Researcher: A histidine, the site's only aromatic residue, sits on a helical surface of our target, a flagellin N-terminal domain-containing protein.

The target sequence is MTIGGLTTGTALAYQGHMFNAIHALQNARQQLLAASNNKGGYRDRAIDLVNQAIAAVHEGIEVGADN

The starting nanobody is QVQLVESGGGLVQPGGSLRLSCVASGFTSNIDQVNIMGWFRQAPGKEREGLSRIILGSGGITSYSDSVKGRFTISRDNAKNTVYLQMNSLKPEDTAVYYCARRVLDLDTLPIERYWGQGTQVTVSS

Modelled complex:
């Protein structure tokens, strides 16, 4: 019997980590949007990558939702 | 008014190929949103099955179900607001109505809106 650190609501923990990841990415997105746009295009590229990461995590949460 | 219109379905022999198109109209570009396009199908007496998705960003991140991986390819032409499904090595069990879907995710608040096309029939038969 494995009662240790793996018995805490695994389904809830998965959703919690996925939502925490989205919230962290949203925070990063807001910081990038607030930064000046004099970074040689790397700011815009970073925003695009963060946007896609948010979408990917969200699609992972939607698995089994039957879209 | 937003719309998704599929085309390219039809009758094809086993082993053949088809290319489906999905033209999106009326959707606005918004820096605060990301769009995901997908292909789904429903055969008579079966549940709707997700086949492939593409996140409409510069990277074009894609995914496929195991049932079609290696045979079907999703792609896009952003200038034409069109997403494609190239279907190769078609089998009789691929016979279904194929639907295009679009999901619009707000990047700040995370509500999602879902839009569906009318569907296009694909029949794989001798």
């Amino acid at each position: 019997m494995t009662i240790g650190g793996l018995t805490t609501g695994t389904a809830l923990a998965y959703q919690g980590h996925m939502f925490n990841a989205i919230h962290a990415l949203q925070n990063a997105r807001q910081q990038l949007l607030a930064a000046s746009n004099n970074k040689g295009g790397y700011r815009d590229r970073a925003i695009d990558l963060v946007n896609q990461a948010i979408a990917a995590v969200h699609e992972g949460i939607e698995v089994g939702a039957d879209n | 008014q937003v719309q998704l219109v599929e085309s390219g379905g039809g009758l094809v022999q086993p082993g053949g190929s088809l290319r489906l198109s999905c033209v999106a109209s009326g959707f606005t570009s918004n820096i605060d949103q990301v769009n995901i396009m997908g292909w789904f199908r429903q055969a008579p007496g079966k549940e709707r099955e997700g086949l492939s998705r593409i996140i409409l960003g510069s990277g074009g991140i894609t995914s496929y179900s195991d049932s079609v991986k290696g045979r079907f390819t999703i792609s896009r032409d952003n200038a034409k607001n069109t997403v494609y499904l190239q279907m190769n090595s078609l089998k009789p069990e691929d016979t279904a109505v194929y639907y295009c879907a679009r999901r619009v995710l707000d990047l700040d608040t995370l509500p999602i809106e879902r839009y569906w096309g009318q569907g296009t029939q694909v029949t794989v038969s001798s």

Modeller: Every structure and binding outcome here is computed, not measured. Numbering runs sequentially along each chain and follows no antibody scheme. Each trial is compared with the parent sequence, the best design up to that point.

Researcher: What comes of G59A in CDR2 with R114D in CDR3?

Modeller: The pair ranks better and becomes the parent sequence. The starting nanobody cannot be placed reliably on the target, whereas now the backbone of binder Ala59 hydrogen-bonds to target Gln52. Binder Asp114 makes no lasting contact. Alanine may steady the loop, but this trial cannot separate the swaps.

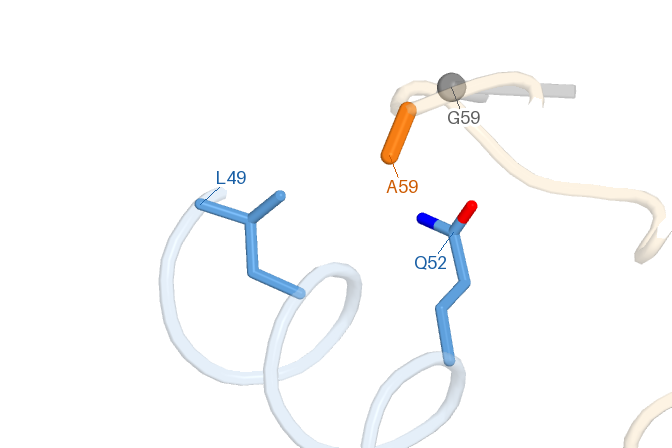
G59A beside target Leu49 and Gln52, with the old side chain gray, the new one orange and target residues blue. Only one of the repeated predictions is pictured each time, with dashes for its possible hydrogen bonds; the text follows the consensus of the predictions, so the two can differ.

Researcher: And Q33T in CDR1 with L107V in CDR3?

Modeller: A predicted gain, and both are carried forward. Binder position 33 has no stable contact before or after. Val107, like the leucine, lies against target Arg29, Asn51 and Ile54 and bonds to Gln26 through its backbone. The differences appear elsewhere: binder Ile31 gains contact with target Ile47 and a backbone hydrogen bond to Asn51, and binder Val34 also meets Asn51, while binder Gly60 loses its backbone bond to target Gln52. The pair may let CDR1 settle closer.

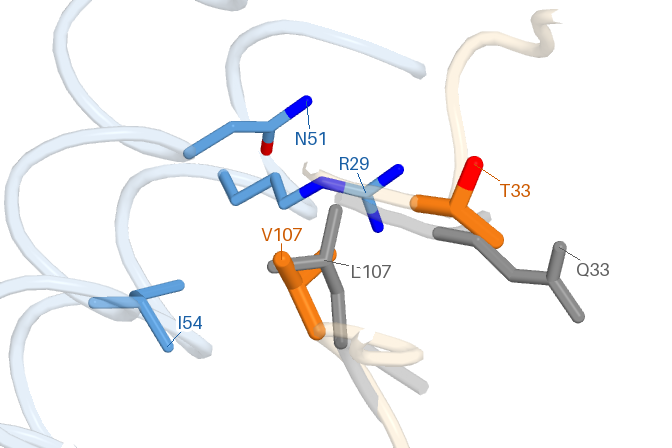
L107V and Q33T, with target Arg29, Asn51 and Ile54.

Researcher: What about G57I in CDR2 and L105E in CDR3?

Modeller: They rank far worse, and the binder no longer finds a reliable placement. Its Gly57 only grazes target Asp48 and Gln52 in the parent sequence, while its Leu105 rests on target Ala55 and His58. Burying a charge in place of leucine could be costly, and so could crowding a glycine position.

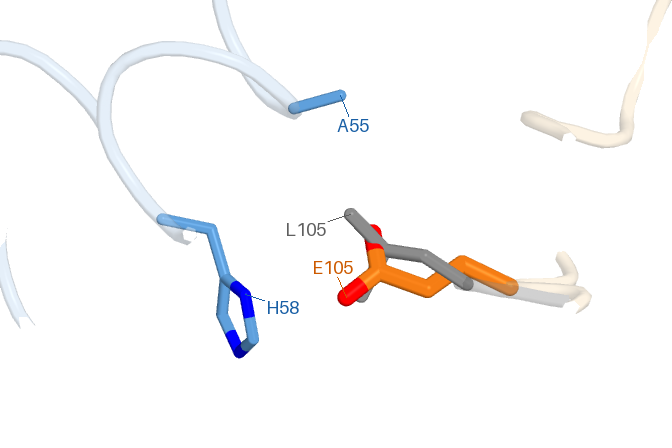
L105E laid onto the earlier design's pose, with target Ala55 and His58.

Researcher: How does V34S in CDR1 fare with G57K?

Modeller: A large predicted loss, again without a dependable pose. Binder Val34 normally covers target Asn51 and Ala55, and serine offers less nonpolar surface for that. Both trials replacing binder Gly57 lose the pose, which casts suspicion on that change, though neither isolates it.

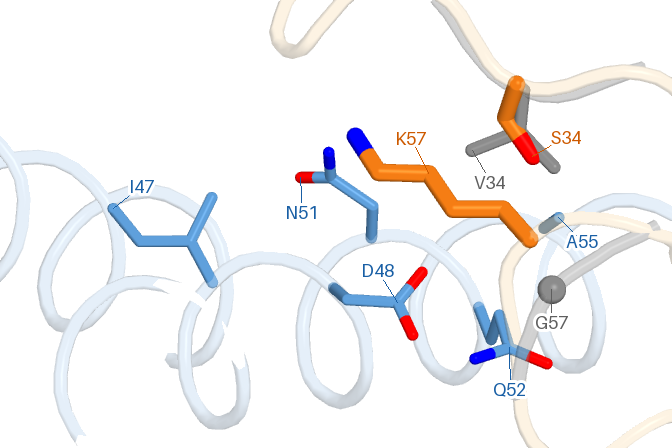
V34S and G57K laid onto the earlier design's pose, with target Ile47, Asp48, Asn51, Gln52 and Ala55.

Researcher: What does I55Q do alone in CDR2?

Modeller: It is predicted to be harmful. Binder Ile55 spans target Gln52, Ala55 and Ala56. Glutamine stays against Gln52 and hydrogen-bonds to its backbone, but leaves both alanines. Binder Gly60 regains its bond to Gln52 as binder Ser58 loses one. The alanines' methyl groups probably suit a hydrocarbon partner better than an amide.

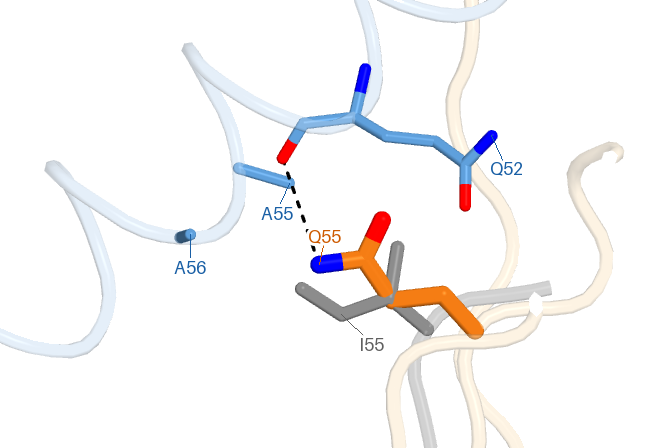
I55Q, with target Gln52, Ala55 and Ala56.

Researcher: And D32S in CDR1 together with L105V?

Modeller: Predicted affinity is lower. Binder Asp32 forms a salt bridge with target Arg29, which serine hardly reaches. The shorter Val105 gives up leucine's hold on target Ala55 and His58, although binder Ile112 now meets that histidine. Either lost interaction could contribute.

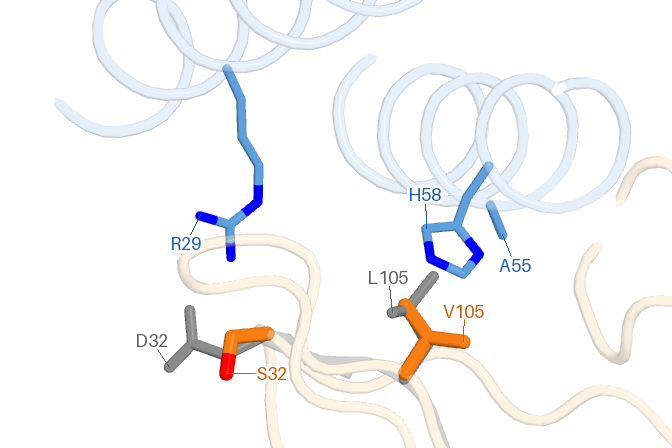
L105V and D32S, with target Arg29, Ala55 and His58.

Researcher: What happens with T33K in CDR1?

Modeller: It is predicted to be harmless but brings no gain, so threonine stays. Neither residue engages the target steadily, which may be why the added charge is tolerated.

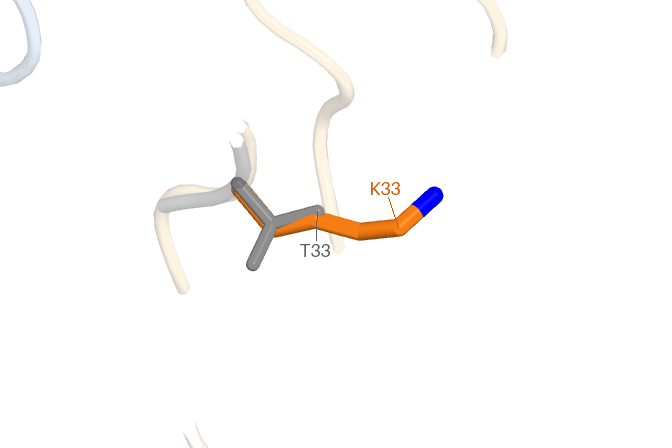
T33K, with no target residue near enough to draw.

Researcher: And R53K in CDR2?

Modeller: It ranks about the same, and the parent sequence keeps arginine. Both side chains form a salt bridge with target Glu59, suggesting that positive charge matters more here than the group carrying it.

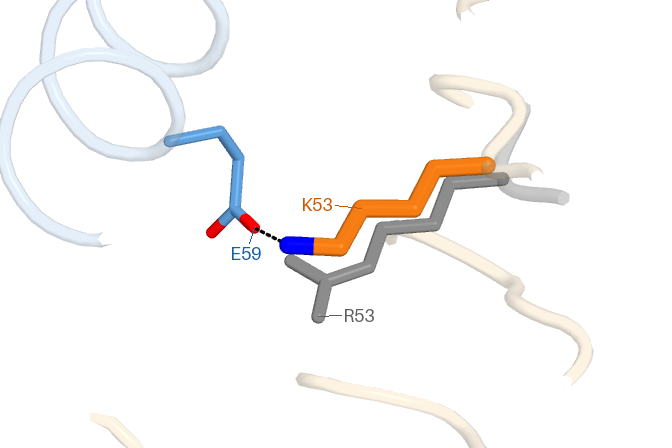
R53K, with target Glu59.

Researcher: How about L56F in CDR2 with L110P in CDR3?

Modeller: The predicted effect is strongly negative, and the pose shifts. Binder Leu110 leans on target Ile22, whereas proline has no regular partner. Binder Phe56 gains a backbone bond to target Asn51, where leucine had no stable contact, and binder Ile112 meets target His58. However, binder Ile31 leaves target Ile47, and binder Ser58 loses its bond to target Gln52. Proline's constraint or phenylalanine's bulk might drive the rearrangement.

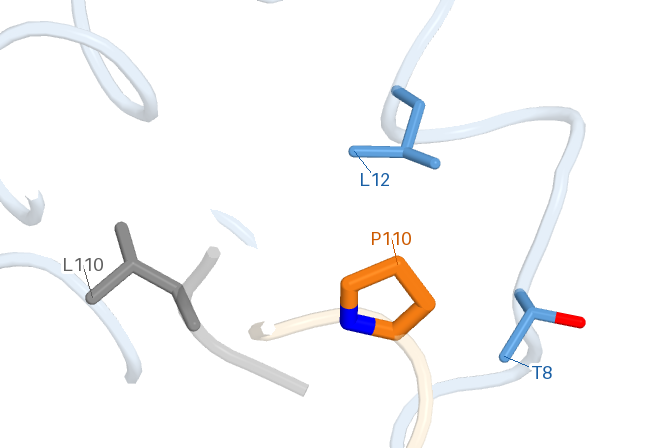
L110P, with the old binder laid onto the new pose and target Thr8 and Leu12 drawn.

Researcher: What does the reversal A59G show?

Modeller: It ranks worse, so alanine stays. Either residue bonds to target Gln52 through its backbone, but with glycine the neighbouring binder Ser58 loses its hydrogen bond to Gln52. This isolates a benefit of Ala59, plausibly from limiting loop flexibility and keeping the serine aligned.

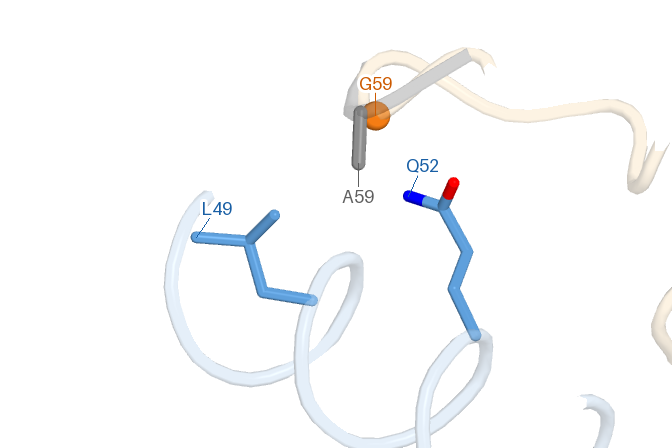
A59G, with target Leu49 and Gln52.

Researcher: And V34I with I55L?

Modeller: Predicted affinity is much lower. Binder Ile34 keeps target Ala55 but trades Asn51 for Gln52, while binder Leu55 keeps target Gln52 and Ala56 but loses Ala55. Binder Gly60 regains its bond to Gln52, and binder Asp108 loses a salt bridge to target Arg29. Both swaps preserve nonpolar character, so shape seems to matter too.

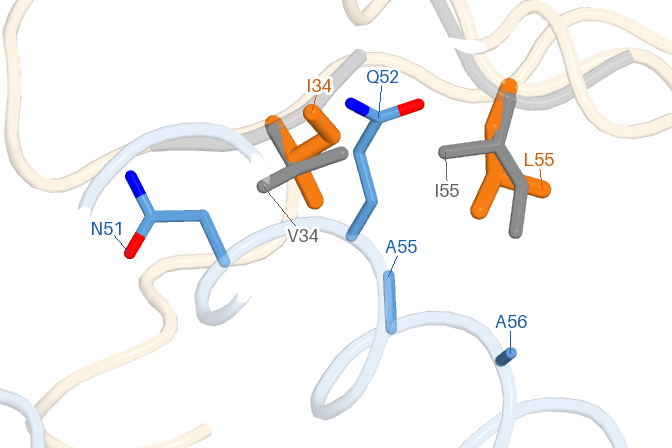
I55L and V34I, with target Asn51, Gln52, Ala55 and Ala56.

Researcher: What follows from V107S and L110R, both in CDR3?

Modeller: A large predicted loss. Binder Ser107 merely brushes target Arg29, giving up valine's contacts with Asn51 and Ile54 and its backbone bond to Gln26. Binder Arg110 loses leucine's contact with target Ile22. Binder Gly60 bonds to target Gln52 again, apparently poor compensation for the nonpolar packing removed.

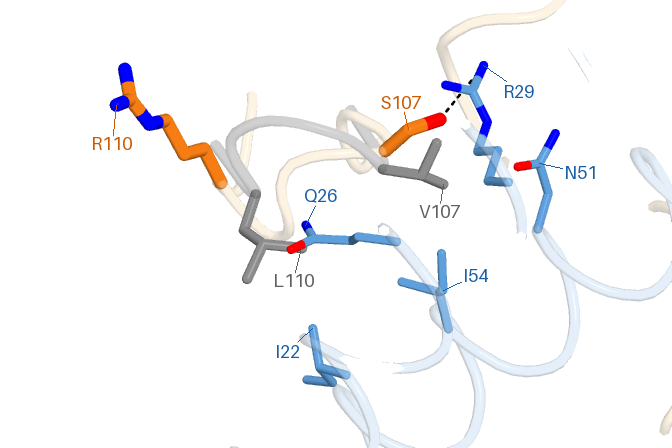
V107S and L110R, with target Ile22, Gln26, Arg29, Asn51 and Ile54.

Researcher: How does I55N compare with the parent sequence?

Modeller: It ranks far worse. Asparagine touches and hydrogen-bonds to target Gln52 but abandons Ala55 and Ala56. Binder Ser58 loses its bond to Gln52, and the backbone of binder Ala59 switches from Gln52 to target Asp48. Binder Leu110 and Ile112 pick up contacts with target His58. As with glutamine, new polar bonds seem unable to replace cover over the alanines.

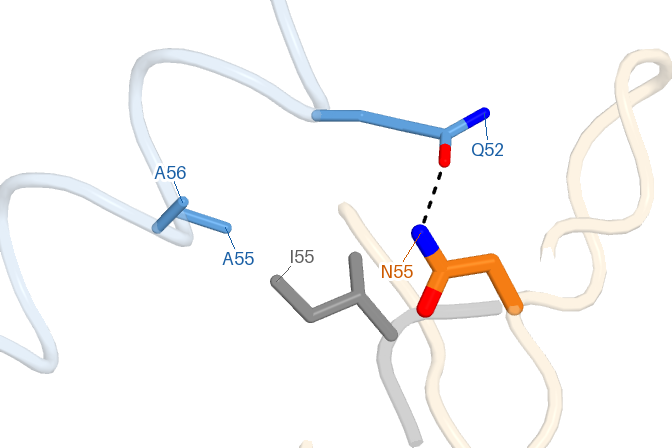
I55N, with target Gln52, Ala55 and Ala56.

Researcher: What about P111I in CDR3?

Modeller: It is predicted to be helpful and joins the parent sequence. Neither proline nor isoleucine holds a steady contact with the target, so the contacts do not explain the gain.

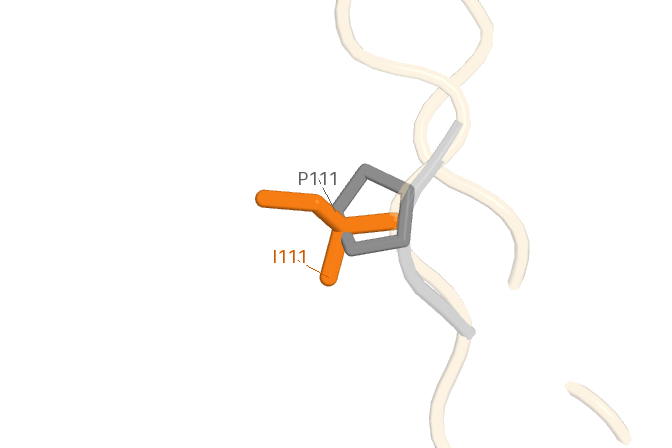
P111I, with no target residue near enough to draw.

Researcher: And D32N in CDR1?

Modeller: The predicted effect is neutral, and aspartate stays. The salt bridge to target Arg29 becomes a hydrogen bond, so a polar partner that reaches the arginine may suffice without a charge.

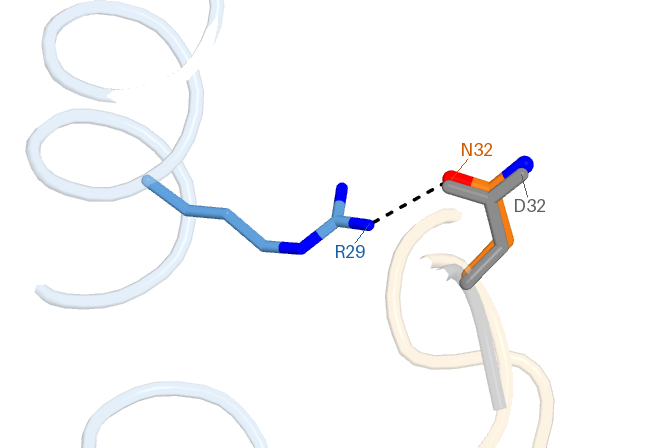
D32N, with target Arg29.

Researcher: What comes of A59R in CDR2 with R103F in CDR3?

Modeller: The pair is predicted to be very harmful. Binder Arg59 keeps the backbone bond to target Gln52 and adds packing against Leu49 and Gln52, while binder Leu110 and Ile112 meet target His58. But binder Arg103 forms salt bridges with target Glu59 and Glu62, and phenylalanine holds neither. Losing them is the likelier cause, though the swaps are not tested separately.

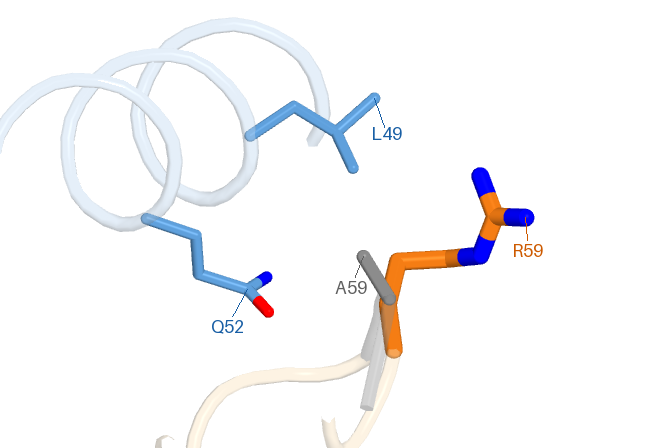
A59R, with target Leu49 and Gln52.

Researcher: Which design is best overall?

Modeller: The one carrying Q33T, G59A, L107V, P111I and R114D. It ranks far better than the start, with moderate confidence in its predicted interface.

Its sequence is QVQLVESGGGLVQPGGSLRLSCVASGFTSNIDTVNIMGWFRQAPGKEREGLSRIILGSAGITSYSDSVKGRFTISRDNAKNTVYLQMNSLKPEDTAVYYCARRVLDVDTLIIEDYWGQGTQVTVSS

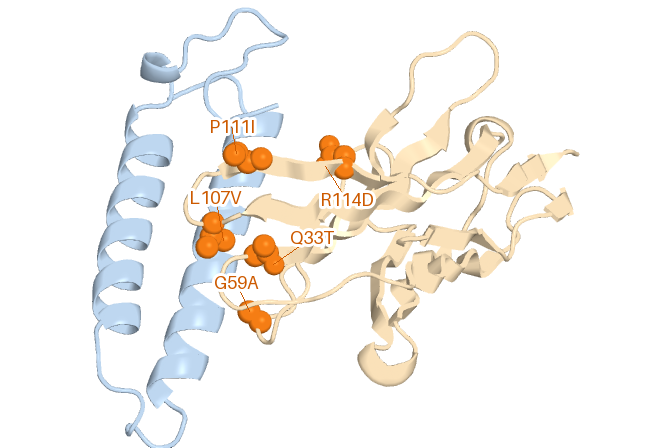
The final complex, with the target pale blue, the binder pale orange and side chains differing from the start as orange spheres.

Researcher: So what does this target want from a binder?

Modeller: The predictions favor closely fitting nonpolar side chains along its helices. Binder Val34, Ile55 and Leu105 surround target Ala55, with Leu105 also reaching His58. Binder Ile31, Val107 and Leu110 cover target Ile47, Ile54 and Ile22, respectively. The evidence is cleanest for binder Ile55, where single swaps to amides rank worse.

Around that core, they favor complementary polar groups: a positive residue at binder position 53 for target Glu59, binder Arg103 for target Glu59 and Glu62, and aspartate or asparagine at binder position 32 for target Arg29. Binder Ala59 appears to support Ser58's bond to target Gln52, and binder Ile111 is preferred to proline for reasons that remain unclear.

They argue against polar replacements in the core. On the weaker evidence of paired swaps, they also discourage replacing binder Gly57, shortening Leu105, reshaping Val34 and Ile55 together, or giving up Arg103 or Leu110.